Reading a nanobody interface with ComFB

The target is competence protein ComFB from a Bacillota bacterium, possibly a single domain of it: MNFKNYMEDVIIEIYNDYKKHNLNYCTCERCMADTIAIALTKMKGKYAVSPEGEIFAKISRDDRQVRADALVVILEAIAQVGKRPNHPL

The starting binder is a 118-residue nanobody, numbered sequentially along its chain: QVQLVESGGGLVQPGGSLRLSCVASGFTSIIYRDNWFRQAPGKEREFVAGVSSVSGSTYYADSVKGRFTVSRDDAKNTVYLQMNSLKPEDTGVYYCKRKSLLTGEALWGQGTQVTVSS

Co-folded model of the target and the binder:
């Protein structure tokens, strides 16, 4: 099944791409994990497609709106983690 | 040094249960996905179940949904597969795979044999 956990894969892809071009925020593994988890939670609130609240979709084509929304929530999550990091500075 | 070791396989009758364990050692990343795969003789390796270390979300192949449960114990660095209502079609070698979600690097265990037979 190609679409199981599609949203998590999208978020990680976009996050990794953003990290390549941006150095002005913390990218330690804990901050990255927190950012990805927060972003995924925000997307589940927008795109819940099952009773279990998992983000699964049968998509016959790429959804550019989903990817645009993912980038927005990733940026929000980066800002949120930057204000309250869960690791020693 | 970095390795995955599966255990808990065996011979069981149809309708029975088994619990597989996969212990990861030496693995230091906290952003990963653990998957169970299985392979019957003469067939391709197929996805069974998985769990994300980041979201905690679980995923199942349609053929095992409702019968199998994947879970993690972070303190023991172990992933489990609880297999209930086993069928002869579940027979195969079960492999654990851990993939770093940041680097894409993956590790496979050596597998544990599960045989469901009368």
């Amino acid at each position: 099944m190609n679409f199981k956990n599609y949203m998590e894969d999208v978020i990680i892809e976009i996050y990794n791409d953003y990290k390549k071009h941006n150095l002005n925020y913390c990218t330690c593994e804990r901050c990255m994990a927190d950012t990805i988890a927060i972003a995924l939670t925000k997307m589940k609130g927008k795109y819940a497609v099952s009773p279990e609240g998992e983000i699964f979709a049968k998509i016959s084509r790429d959804d550019r709106q989903v990817r645009a929304d993912a980038l927005v929530v990733i940026l929000e999550a980066i800002a949120q983690v930057g204000k309250r990091p869960n690791h020693p500075l | 040094q970095v390795q995955l070791v599966e255990s808990g396989g065996g011979l069981v009758q149809p309708g029975g249960s088994l619990r597989l364990s996969c212990v990861a050692s030496g693995f230091t990343s906290i952003i990963y996905r653990d998957n169970w795969f299985r392979q019957a003789p003469g067939k391709e390796r197929e996805f069974v179940a998985g769990v994300s270390s980041v979201s905690g979300s679980t995923y199942y192949a349609d053929s095992v949904k409702g019968r199998f449960t994947v879970s993690r114990d972070d303190a023991k660095n172990t992933v489990y597969l609880q297999m209930n209502s086993l069928k002869p079609e579940d027979t195969g070698v079960y492999y654990c795979k851990r993939k770093s979600l940041l680097t894409g690097e993956a590790l496979w265990g050596q597998g544990t044999q599960v045989t469901v037979s009368s």

The site is mostly helical. One stretch of the target presents K4, N5, M7, E8, D9, I12, Y15 and N16, with N2 in an adjoining loop. Another presents E29, R30, M32, A33, I36, A37, L40 and K44. The binder must therefore accommodate both acidic side chains and a hydrophobic patch.

All structures and changes in binding described here come from computation, not experiment. Each variant is compared with the template, the best design so far, which is initially the starting nanobody.

1. What follows from S29→R in CDR1, together with S55→L and S57→W in CDR2? Prediction: the substitutions are tolerated, with little net change. Binder S29 and the backbone of I30 lose their hydrogen bonds to target E29, and the new arginine finds no steady partner. L55 gives up serine's hydrogen bond to target E8 and joins binder V54 against target L40. Where S57 only grazes target K44, tryptophan spreads across target K4, M7, E8 and K44. Added packing may offset lost polar contacts. The template stays.

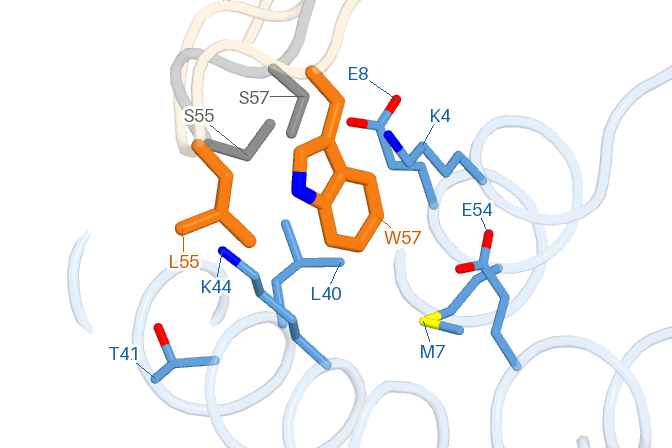
S57→W and S55→L are shown with target K4, M7, E8, L40 and K44, with old side chains gray, new ones orange and target residues blue. Here and below, any dashes link polar atoms that lie close in one sampled model; the description keeps to bonds found in a majority of the models.

2. How does the binder fare with V54→Y in CDR2, plus L101→W and L102→H in CDR3? Prediction: the variant ranks worse and has no reliable placement on the target. In the template, V54 rests against target I36 and A37, L101 against target I12, and L102 against target M32. Rings may fit poorly where these aliphatic side chains sit, though no single substitution can be blamed.

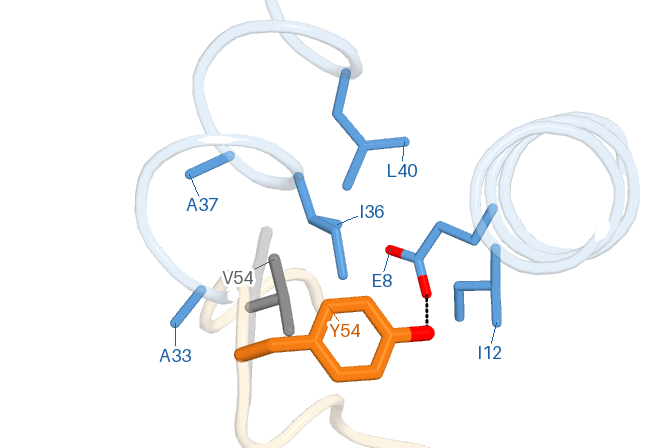
V54→Y is shown with target I12, A33, I36, A37 and L40.

3. What about I30→E in CDR1 with S55→G in CDR2? Prediction: the pair is expected to hurt, and the binding geometry becomes uncertain. Binder I30 lies against target E29 and R30, with its backbone hydrogen-bonded to that E29. A glutamate here could be repelled by the target's glutamate, despite the nearby arginine. Glycine also removes the hydroxyl that S55 offers target E8.

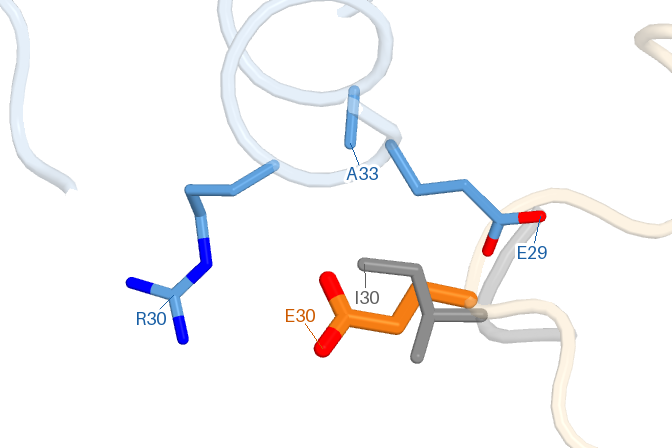
I30→E is shown with target E29, R30 and A33.

4. Does Y59→H alone, in CDR2, make a difference? Prediction: the ranking is essentially unchanged, so the template stays. Tyrosine hydrogen-bonds to target N5 and E8 and leans on N5. The shorter histidine instead touches and hydrogen-bonds to target N2, while binder I31 gains contact with target I36. The tyrosine's particular bonds appear replaceable.

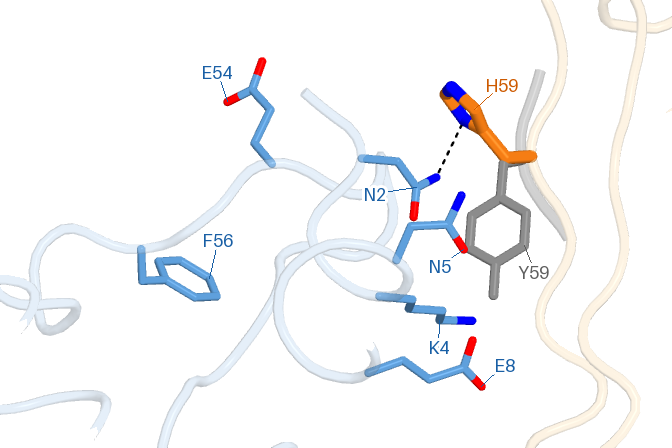
Y59→H is shown with target N2, K4, N5 and E8.

5. What happens with I31→R in CDR1 and V54→M in CDR2? Prediction: the calculation disfavors the variant and cannot place it with confidence. Binder I31 sits against target E29, M32 and A33, while V54 covers target I36 and A37. Arginine might seem a partner for that glutamate, but much of the surface is nonpolar. Replacing two compact, branched side chains with long, flexible ones may spoil the fit.

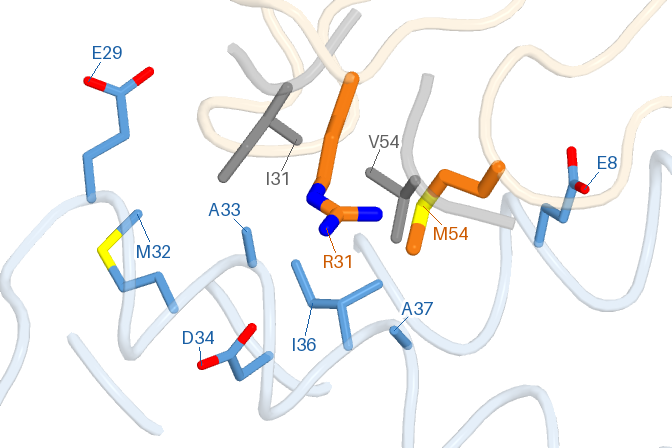
V54→M and I31→R are shown with target E29, M32, A33, I36 and A37.

6. What does S29→R do by itself? Prediction: it is tolerated, with no clear gain. Serine's hydrogen bond to target E29 gives way to a salt bridge and side-chain contact with the same residue. The charges match, but pairing them costs hydration and flexibility, which may cancel the benefit. The template remains the starting design.

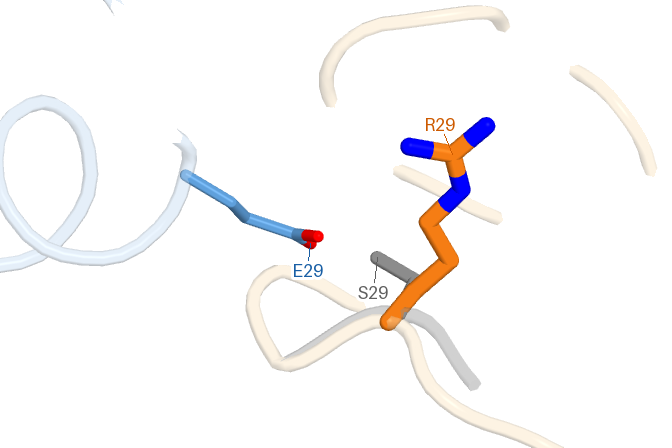
S29→R is shown with target E29.

7. How does CDR1 respond to I30→D, I31→Y and R33→G? Prediction: the combination is damaging, leaving no dependable model of the complex. The template's isoleucines together cover target E29, R30, M32 and A33, and binder R33 forms salt bridges with target E8 and D9. Adding an acid while deleting that arginine probably suits this acidic site poorly, although the tyrosine could also contribute.

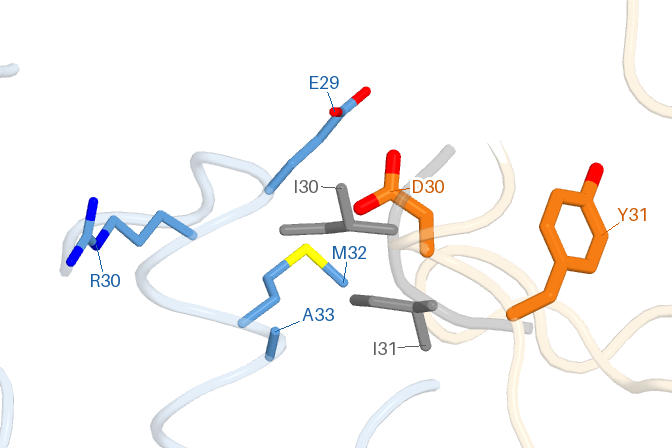
I31→Y and I30→D are shown with target E29, R30, M32 and A33.

8. Where does I30→L in CDR1, paired with Y59→S in CDR2, leave the design? Prediction: about level by the score, and the template is kept. Leucine preserves the backbone hydrogen bond to target E29 and the packing against target R30, though its side chain no longer rests on target E29. Serine loses tyrosine's hydrogen bonds and only brushes target N5. Again, the binder seems able to spare Y59.

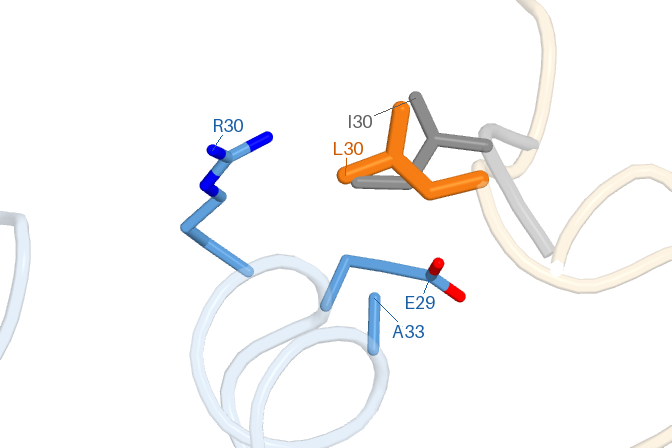
I30→L is shown with target E29, R30 and A33.

9. What comes of S29→N in CDR1, with S52→I and S55→V in CDR2? Prediction: the variant is inferior by the score, and its position on the target is unresolved. Binder S29 hydrogen-bonds to target E29, and both S52 and S55 to target E8. Isoleucine and valine cannot donate side-chain hydrogen bonds. Since variant 1 tolerates losing the hydroxyl at 55, the change at 52, or the combined loss, is a plausible cause.

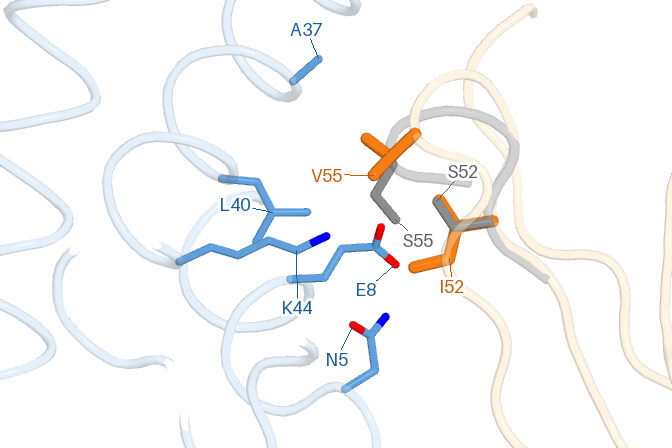
S55→V and S52→I are shown with target N5, E8, A37, L40 and K44, with the variant laid onto the template's pose.

10. Suppose the same serines shrink, through S29→A, S52→G and S55→G? Prediction: this ranks worse, with no convincing bound arrangement. The hydroxyls that engage target E29 and E8 disappear, and glycines may loosen CDR2. Crowding cannot readily explain this result, so missing hydrogen bonds offer a shared explanation for this variant and the previous one.

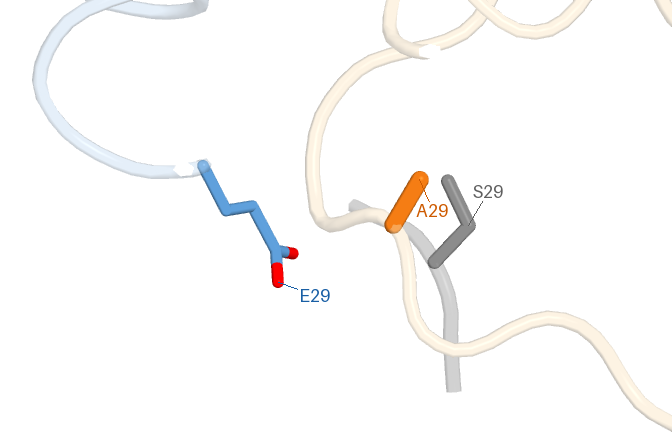
S29→A is shown with target E29.

11. And S29→G combined with S55→K? Prediction: the pair is expected to hurt, and the model settles on no trustworthy placement. Glycine removes the side-chain hydrogen bond to target E29. Lysine could in principle replace serine as a partner for target E8, but position 55 also lies near target L40 and K44, where a positive charge may be unwelcome. The two effects cannot be separated.

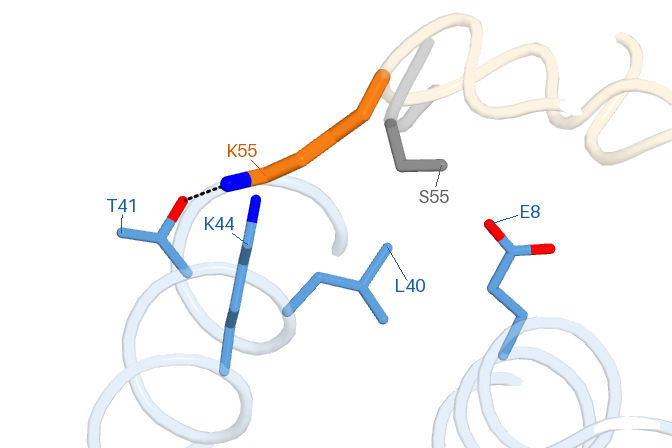
S55→K is shown with target E8, L40, T41 and K44.

12. What is the effect of I31→Y and R33→G in CDR1, with A106→S in CDR3? Prediction: the variant is disfavored, and how it would dock is unclear. Binder A106 has no steady target contact, so suspicion falls on the substitutions shared with variant 7. They alter the packing against target M32 and A33 and remove the salt bridges to target E8 and D9.

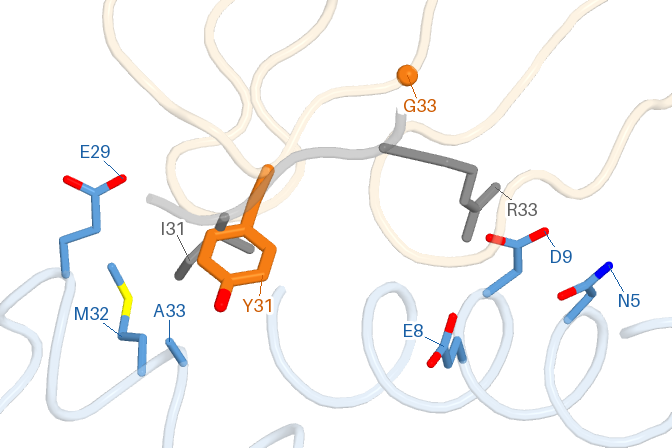
I31→Y and R33→G are shown with target E8, D9, E29, M32 and A33.

13. What if S29→R, I30→L and Y59→S are made together? Prediction: the variant is superior by the score and becomes the template, carrying all three forward. Binder R29 replaces serine's hydrogen bond with a salt bridge to target E29. L30 keeps isoleucine's contacts and adds target A33, while S59, lacking tyrosine's bonds, just skims target N2 and N5. Binder I31 reaches target I36, and S55 gains contact with target K4 and a backbone hydrogen bond with target E8. These substitutions are neutral when split between variants 6 and 8, so together they may let the loops seat better.

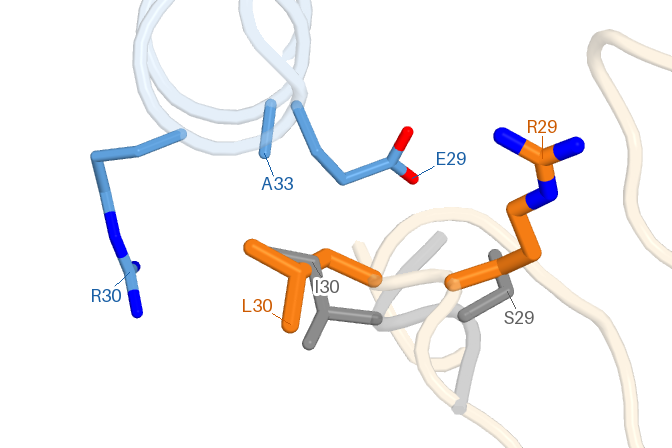
I30→L and S29→R are shown with target E29, R30 and A33.

14. How do S57→W and S59→T in CDR2 affect this template? Prediction: they are advantageous, and both are carried forward. S57 here hydrogen-bonds to target N2 and N5 and touches K4. Tryptophan trades those bonds for broad contact with target K4, M7, L40 and K44, plausibly because its ring suits both hydrophobic residues and lysine's carbon chain. T59 rests on target N2 and K4, firming up serine's faint contact, and binder T58 gains a backbone hydrogen bond to target K4. Elsewhere, binder V54 shifts from target A37 to A33, L101 gains target E8, L30 leaves target A33, and S55 leaves target K4. Credit belongs to the pair.

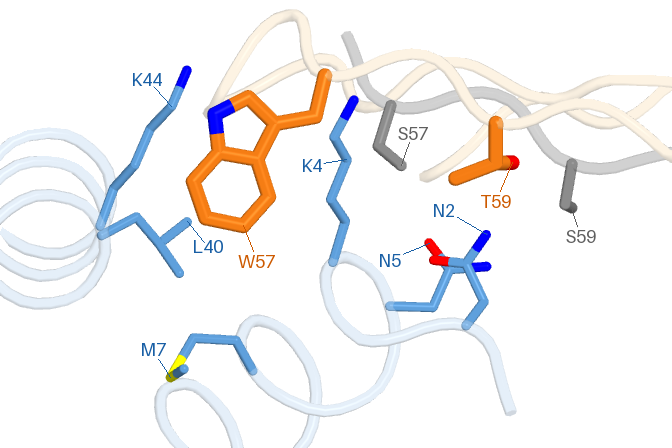
S57→W and S59→T are shown with target N2, K4, N5, M7, L40 and K44.

15. Does S100→D in CDR3 matter? Prediction: it ranks better and joins the template. Neither serine nor aspartate steadily touches the target, so direct contacts do not explain the result. Binder L102 gains contact with target I12, and L30 regains target A33. An indirect effect on loop shape is possible.

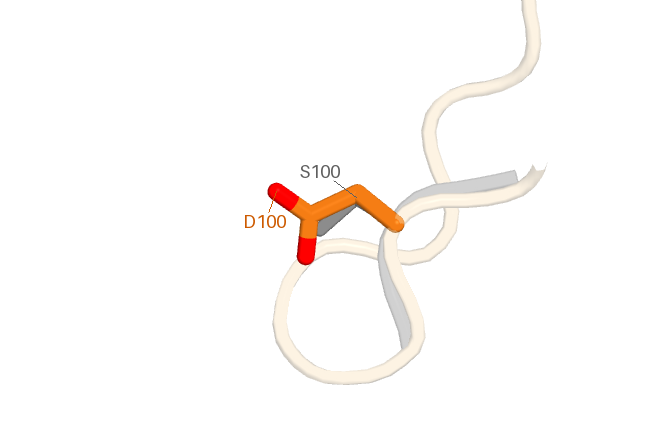
S100→D is shown, with no target residue close enough to be drawn.

16. What do S55→L and T59→S in CDR2 bring? Prediction: they are tolerated without clear benefit, and neither is kept. L55 exchanges the hydrogen bond to target E8 for packing against target A37 and L40, which binder V54 now also touches. S59 retains threonine's contact with target N2, but binder T58 loses its backbone bond to target K4. As in variant 1, hydrophobic gains seem to balance polar losses.

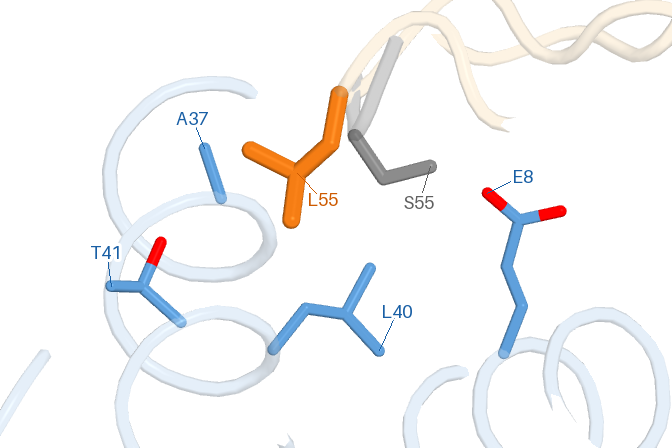
S55→L is shown with target E8, A37, L40 and T41.

The best design overall is variant 15, carrying S29→R, I30→L, S57→W, Y59→T and S100→D. It ranks far better than the start, although its predicted interface is only moderately confident.

Its sequence is: QVQLVESGGGLVQPGGSLRLSCVASGFTRLIYRDNWFRQAPGKEREFVAGVSSVSGWTTYADSVKGRFTVSRDDAKNTVYLQMNSLKPEDTGVYYCKRKDLLTGEALWGQGTQVTVSS

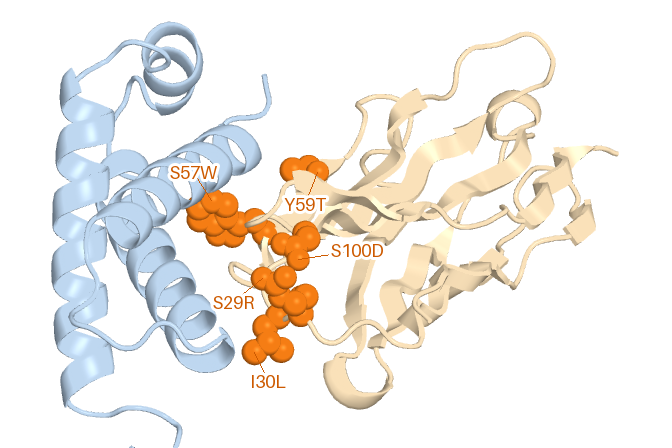
The whole final complex is shown with the target pale blue, the binder pale orange and side chains that differ from the start as orange spheres.

What does ComFB want from a binder? The predictions favor positive charges and hydrogen-bond donors facing its acids: binder R33 at target E8 and D9, S52 and S55 at target E8, and R29 at target E29. Leucine is an accepted alternative at 55, and R29 appears in an improvement only alongside other substitutions.

Around these, the predictions favor aliphatic side chains: binder L30, I31 and V54 along the target helix from E29 to I36, and L101 and L102 over target I12 and M32. Binder W57 with the small T59 suits the edge formed by target N2, K4, M7, L40 and K44, and D100 is favored without a direct contact.

The calculation argues against acids at binder position 30, larger replacements at 31, 54, 101 and 102, losing R33, glycine or lysine at 55, and removing the hydroxyls at 52 and 55 together. Each warning comes from variants with several substitutions, so it applies most firmly to those combinations.